Designing a minibinder against a Neomegalonema S4 domain-containing protein

How do you cover a surface where arginines sit among hydrophobic side chains and exposed backbone? Burying nonpolar groups is favorable, but taking water from a charge or a peptide bond costs energy unless a partner replaces it. That is the problem on this S4 domain-containing protein from Neomegalonema, approached here with a two-helix, 64-residue minibinder. All structures and binding effects below are computed and, however plausible, have not been measured.

Target sequence: MKRDGRGGAKSAPPEALAESSEESGGARRLDKWLFAARWFRTRAAAAEAVASGAVRRNGIRCVKPGQTLNPGDVLTIRRARDVALIRVLAFADRRGGAEQAQGLYQEIGSDHAEPDLASKDARA

Starting binder: SGSYSEDEEFDELEEEWVEALEKRIEKLKEKIERTKDKKKKEKLKEDLKIVIEAYKEVVKYMKQ

The two are predicted to dock like this:
Amino acid sequence: MKRDGRGGAKSAPPEALAESSEESGGARRLDKWLFAARWFRTRAAAAEAVASGAVRRNGIRCVKPGQTLNPGDVLTIRRARDVALIRVLAFADRRGGAEQAQGLYQEIGSDHAEPDLASKDARA
Amino acid sequence: SGSYSEDEEFDELEEEWVEALEKRIEKLKEKIERTKDKKKKEKLKEDLKIVIEAYKEVVKYMKQ
Repeated sequence: MKRDGRGGAKSAPPEALAESSEESGGARRLDKWLFAARWFRTRAAAAEAVASGAVRRNGIRCVKPGQTLNPGDVLTIRRARDVALIRVLAFADRRGGAEQAQGLYQEIGSDHAEPDLASKDARA
Repeated sequence: SGSYSEDEEFDELEEEWVEALEKRIEKLKEKIERTKDKKKKEKLKEDLKIVIEAYKEVVKYMKQ
């Protein structure tokens, strides 16, 4: 078993081409979760915010958009002039309505119930 | 030139995090003081502990 971990010696994708086995299986990814919880308008914006250091997980700066989250994790999201702290409660396969998004987290010490502006289209 | 020395932006970012969390803590303390409902007040105190723990982690990394 003397093998070099020598993947991608010639080309970048060593596995089957264009294979995303679990396109929504990344529900626990930090960036996808933030998007599903409606903290960012797009997944790209969520990933960029994470990569730029705008999100901490349990107080620790997290710049990996694919960081796996666990229930009970506390995220600190830095905004322009303040921070929001939220506790991860659940995960969703895809971004749903505002009510579903509110069920994914609990806001800590908030003056507002939630920063849920996307519920304008929803009945409530 | 010296109007954009980016080498210290990481430290400035951490200081902004500390300041924002300290401000959050102070606001939460004031909210606790003004809250009359005992159940709500106790929940806010628990929330305050969570915010303080996040603050401690940010400060710990600044020292390291």

A script picks the mutations, always in the binder, and each trial modifies the best design so far, the incumbent.

The first trial changes tryptophan 17 to methionine. In the first helix, Trp17 covers target Ala54, Val55, Arg56, Thr76, Arg78 and Val83. With this mutation applied, predicted binding is roughly maintained, and the incumbent stays. Met17 touches only Arg56 and Thr76 of that set, so the big ring seems dispensable.

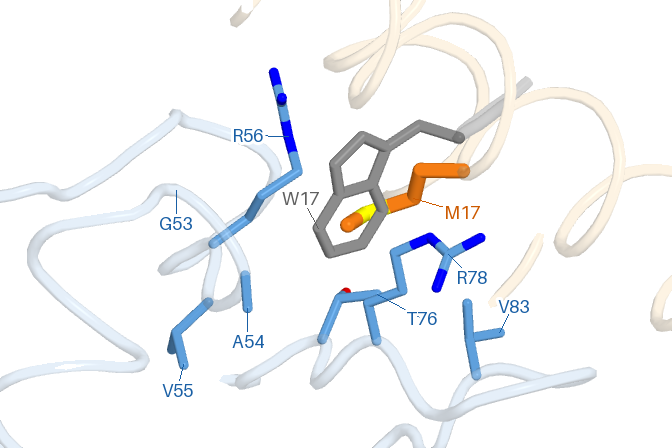
Tryptophan 17 to methionine near target Arg56 and Thr76, with the old side chain gray, the new one orange and target residues blue. These views use one predicted model apiece and draw its polar contacts as dashes; a bond that most other predictions lack is treated as absent in the text.

Trial 2 repeats tryptophan 17 to methionine and adds arginine 24 to isoleucine and tyrosine 61 to glutamate. Arg24 touches target Val83 and hydrogen-bonds to the Ile108 and Gly109 backbone, while Tyr61, in the second helix, rests on target Ile60. The variant's predicted affinity is higher, and it becomes the incumbent. The binder shifts, setting Ile24 against target Gly109, Ser110 and Asp111 and pairing Glu61 with target Arg56. Since Met17 alone is neutral, the gain probably involves one or both additions.

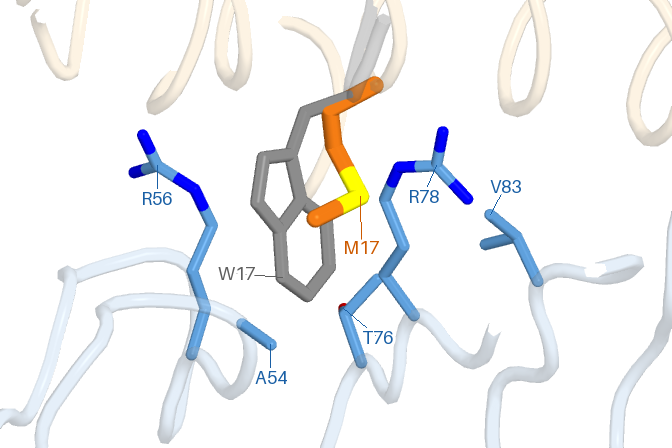
Tryptophan 17 to methionine near target Thr76 and Val83, with the old binder laid onto the new pose.

Next come glutamate 14 to tyrosine and lysine 43 to leucine. Glu14 forms salt bridges with target Arg56 and Arg61, and Lys43 grazes target Gln106. Put simply, the pair makes the modelled binder stick less tightly, and is dropped. Tyr14 offers only a hydrogen bond to target Arg61, and Leu43 has no lasting contact. Either could be responsible.

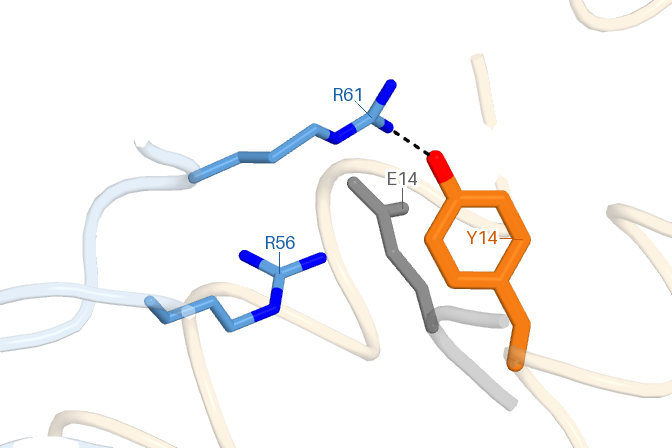
Glutamate 14 to tyrosine beside target Arg56 and Arg61.

Trial 4 changes alanine 20 to valine, where Ala20 lies against target Val83 and Asp111. With valine in place, predicted binding is reduced, so alanine stays. Both residue 20 and binder Lys23 lose target Asp111, suggesting that a branched side chain spoils a close approach.

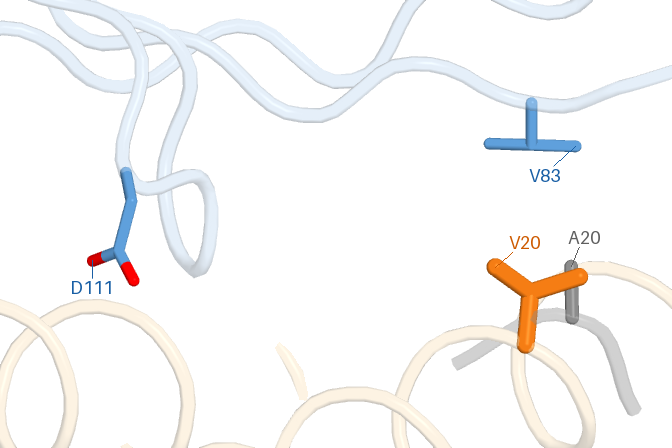
Alanine 20 to valine near target Val83 and Asp111.

Trial 5 changes leucine 13 to isoleucine. Leu13 sits on target Gly53. Computed affinity is higher than the incumbent's, and Ile13 is kept. It also reaches target Arg78, while binder Met17 picks up target Ala54 and Arg78. The two side chains are isomers, so shape probably matters more than hydrophobicity.

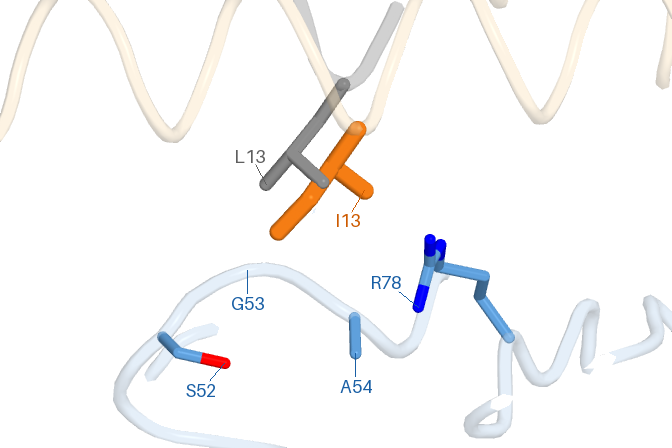
Leucine 13 to isoleucine near target Gly53 and Arg78.

Trial 6 pairs phenylalanine 10 to tryptophan with isoleucine 24 to threonine. Phe10 covers target Ser52, Gly53 and Arg61, and Ile24 covers target Gly109 through Asp111. This binder is predicted to stick far less tightly and is discarded. Trp10 hydrogen-bonds to the target's Ser52 backbone, but Thr24 moves to target Leu85 and Ile108. Leaving its former patch may be the cost, though neither mutation is tested alone.

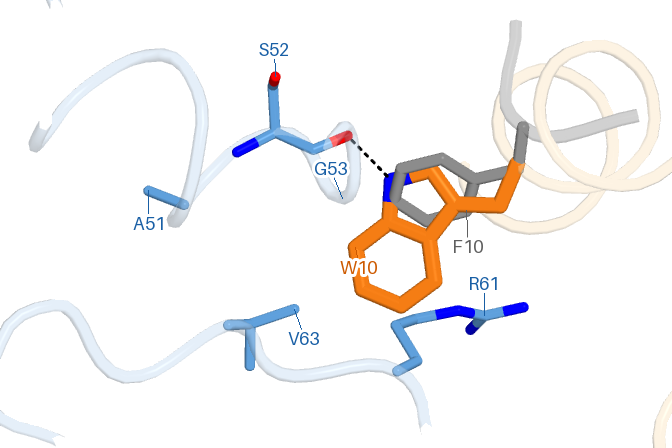
Phenylalanine 10 to tryptophan near target Ser52, Arg61 and Val63.

Trial 7 combines alanine 20 to valine with leucine 21 to valine. Ala20 meets target Val83 and Asp111, while Leu21 brushes target Thr76 and Leu85. With both applied, predicted binding falls sharply, and the incumbent stands. The complex is too uncertain to read contacts from, although valine's poor fit to helices could contribute.

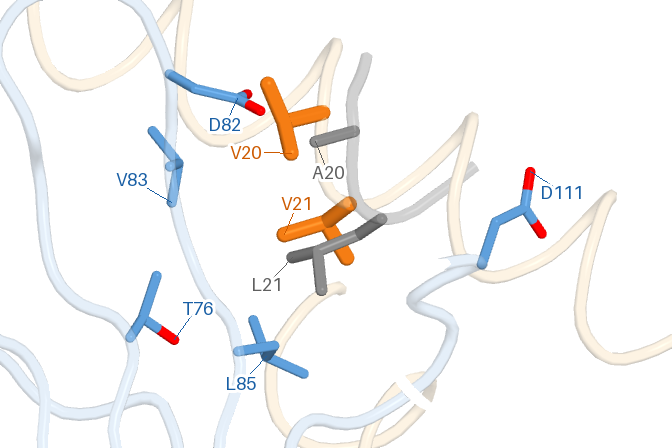
Alanine 20 to valine and leucine 21 to valine, with target Val83, Leu85 and Asp111.

In trial 8, isoleucine 13 to valine accompanies methionine 17 to tyrosine. Ile13 touches target Gly53 and Arg78, and Met17 touches target Ala54, Arg56, Thr76 and Arg78. The variant's computed affinity is much lower, so it is set aside. Tyr17 settles on target Arg78 and Val83 as the binder moves, and Phe10 loses target Ser52 and Arg61. The pair apparently unseats this end of the helix.

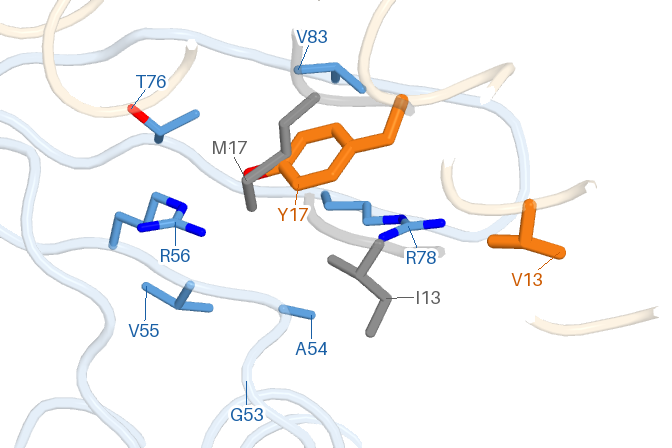
Methionine 17 to tyrosine and isoleucine 13 to valine near target Arg56, Arg78 and Val83.

Trial 9 makes glycine 2 to proline and lysine 27 to arginine. Gly2, in a loop, has no stable target contact, and Lys27 skims target His112 and Ala113. Put simply, the modelled binder sticks more tightly, and both mutations carry forward. Arg27 hydrogen-bonds to the backbone of target Asp111 and His112, a job suited to guanidinium's several donors. Pro2 stays off the interface, though an indirect contribution is possible.

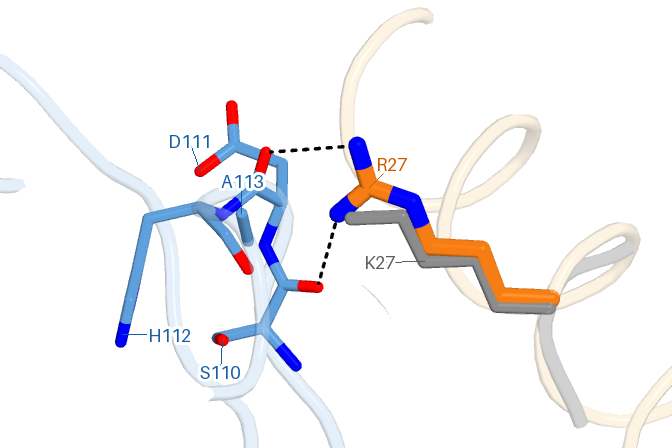
Lysine 27 to arginine beside target Asp111 and His112.

Trial 10 brings isoleucine 13 to leucine, lysine 23 to arginine and leucine 28 to isoleucine. Ile13 now rests on target Gly53, while Lys23 and Leu28 lightly touch target Asp111 and Ile108, respectively. With these applied, predicted binding is greatly reduced, and none is kept. Leu13 trades target Gly53 for Arg78, Arg23 finds no steady partner, and Ile28 meets target Gly109. Undoing the earlier gain at 13 plausibly explains part of the loss.

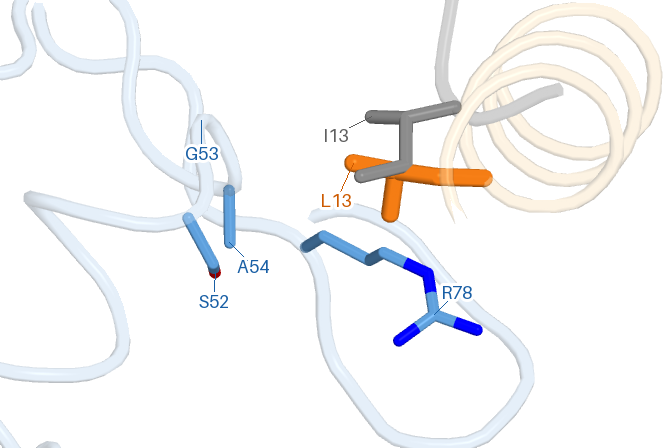
Isoleucine 13 to leucine near target Gly53 and Arg78.

Trial 11 tests phenylalanine 10 to leucine and isoleucine 13 to aspartate. Both old residues touch target Gly53, and Phe10 also covers target Ser52 and Arg61. Predicted affinity is far below that of the incumbent, which remains. In a shifted pose, Leu10 loses contact and Asp13 forms a salt bridge with target Arg78, while binder Glu16 loses its own. The new ion pair may merely replace an old one.

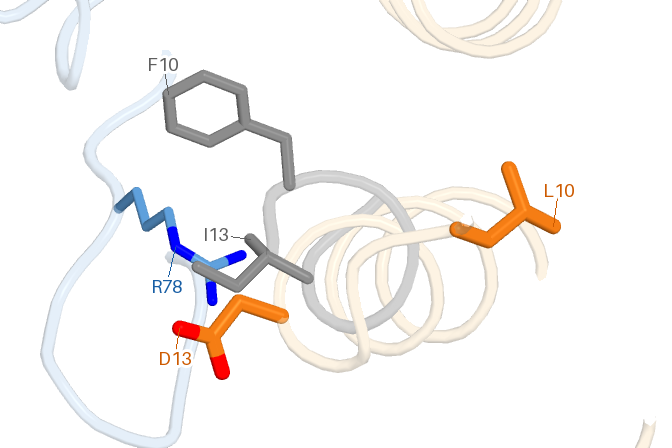
Isoleucine 13 to aspartate and phenylalanine 10 to leucine with target Arg78, the old binder laid onto the new pose.

Trial 12 changes methionine 17 to leucine and arginine 34 to tyrosine. Met17 spans target Ala54, Arg56, Thr76 and Arg78, while Arg34 grazes target Leu117. The modelled binder sticks much less tightly, and the pair is dropped. Leu17 touches only target Val83, and Tyr34 holds no contact. Leucine may lack the reach for this patch.

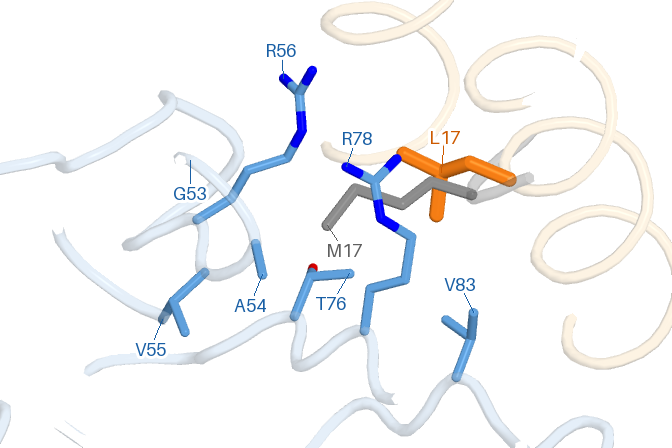
Methionine 17 to leucine near target Arg56, Thr76 and Val83.

Trial 13 introduces glutamate 14 to asparagine and aspartate 47 to histidine. Glu14 pairs with target Arg56 and Arg61, and Asp47 lies on target Ile108. With both applied, predicted binding is enhanced, giving a new incumbent. Asn14 hydrogen-bonds to target Arg56, so the salt bridges here appear optional. His47 still meets target Ile108, perhaps more comfortably than a carboxylate does.

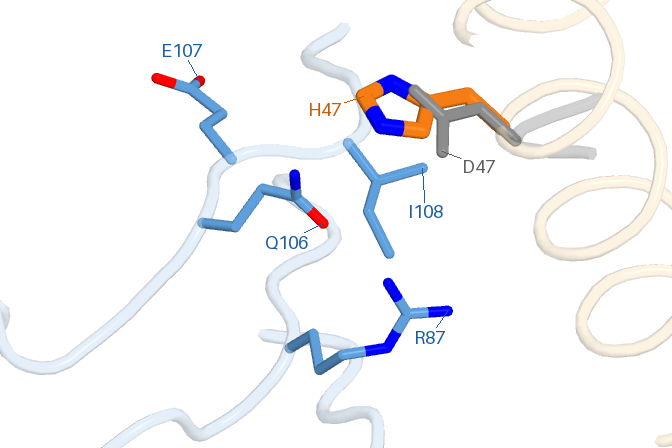
Aspartate 47 to histidine near target Gln106 and Ile108.

Trial 14 combines isoleucine 24 to tyrosine, histidine 47 to tyrosine and alanine 54 to leucine. Ile24 covers target Gly109 through Asp111, His47 meets target Ile108, and binder Ala54 brushes target Thr76 and Leu85. Computed affinity is much lower, and the incumbent holds. Tyr24 moves to target Leu85, Tyr47 hydrogen-bonds to target Gln106, and Leu54 meets target Asn58 and Gly59. Binder Ile50 loses target Ile108, so the combined bulk may disturb the fit.

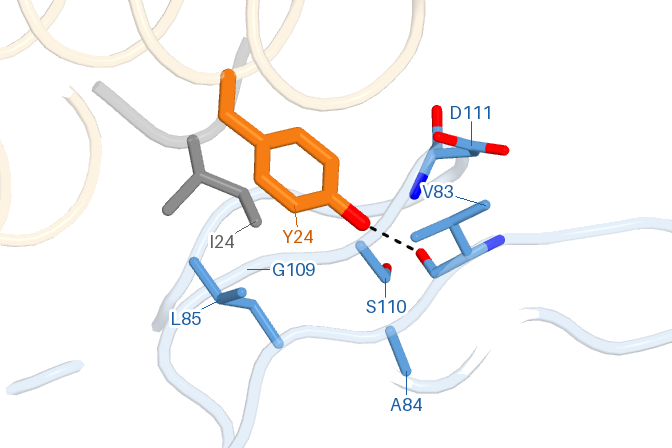
Isoleucine 24 to tyrosine near target Leu85, Gly109 and Asp111.

Trial 15 changes glutamate 61 to leucine. Binder Glu61 forms salt bridges with target Arg56 and Arg61. Put simply, leucine is predicted to make the binder stick far less tightly, so glutamate stays. No reliable pose emerges, but this lone mutation suggests that the carboxylate helps anchor the second helix.

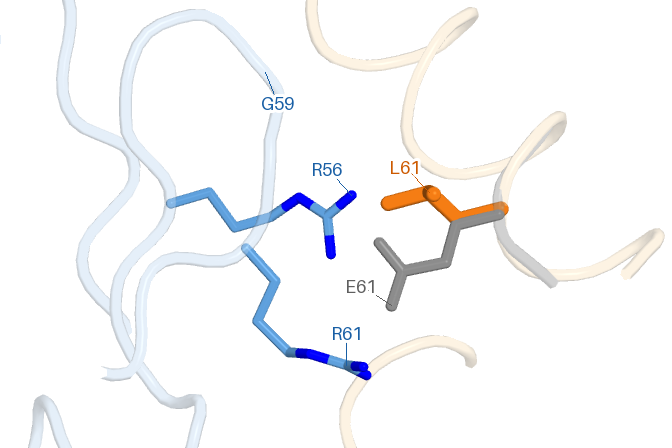
Glutamate 61 to leucine near target Arg56 and Arg61, with the variant laid onto the earlier design's pose.

Trial 16 makes phenylalanine 10 to glutamine, alanine 54 to threonine, glutamate 57 to leucine and valine 58 to threonine. Phe10 covers target Ser52, Gly53 and Arg61, and binder Ala54 skims target Thr76 and Leu85. Glu57 and Val58 touch target Gly59 and Arg56, respectively. With these applied, predicted binding is enhanced, and all are kept. Gln10 hydrogen-bonds to target Arg61, Thr54 rests on target Leu85, Thr58 retains target Arg56, and Leu57 makes only glancing contact. Modest polar groups may suit this arginine-rich surface, but the credit cannot be divided.

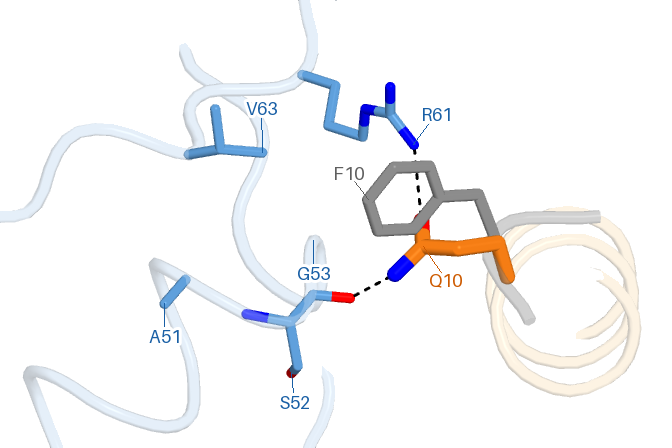
Phenylalanine 10 to glutamine near target Ser52 and Arg61.

Trial 17 pairs isoleucine 13 to aspartate with glutamate 61 to tryptophan. Ile13 lies on target Arg78, while Glu61 pairs with target Arg56 and touches Ile60. The variant's predicted affinity is far lower, and it is discarded. Asp13 forms a salt bridge with target Arg78, Trp61 keeps only target Ile60, and binder Met17 loses target Ala54 and Val55. The new ion pair apparently cannot repay the lost packing and salt bridge.

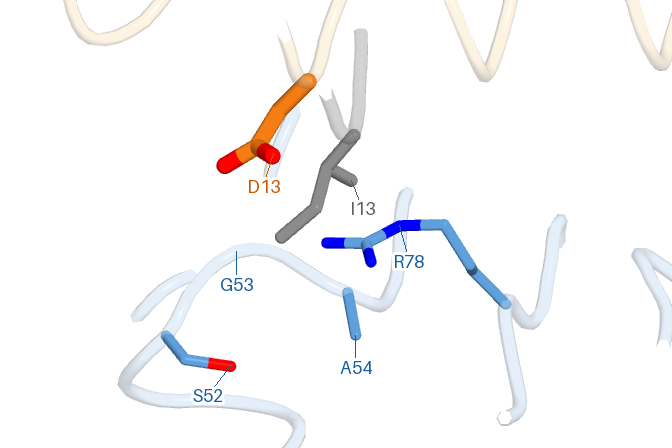
Isoleucine 13 to aspartate near target Gly53 and Arg78.

The best design overall comes from trial 16, with a confidently modelled interface and predicted binding far better than the starting binder's.

Final binder: SPSYSEDEEQDEINEEMVEALEKIIERLKEKIERTKDKKKKEKLKEHLKIVIETYKLTVKEMKQ

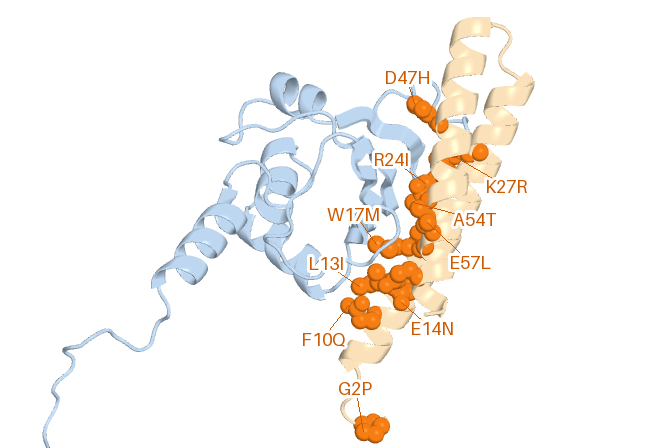
The final complex, with the target pale blue, the binder pale orange and side chains that differ from the start as orange spheres.

So what does this target want? On the binder's first helix, the predictions favor isoleucine at 13 beside target Arg78, a flexible methionine at 17 across target Ala54 through Arg56 and Thr76, and a small alanine at 20 against target Val83 and Asp111. They also favor Ile24 on target Gly109 and Ser110, with Arg27 donating hydrogen bonds to the nearby backbone. On the second helix, they favor His47, Ile50, Val51 and Thr54 over the hydrophobic patch of target Val74, Leu85 and Ile108. For the target's arginines, they favor acids at binder positions 61 and 16, while neutral amides serve at 10 and 14.

The predictions argue most directly against valine at 20 and leucine at 61. Aspartate at 13, leucine or tyrosine at 17, and threonine or tyrosine at 24 also look risky, though they appear only alongside other mutations.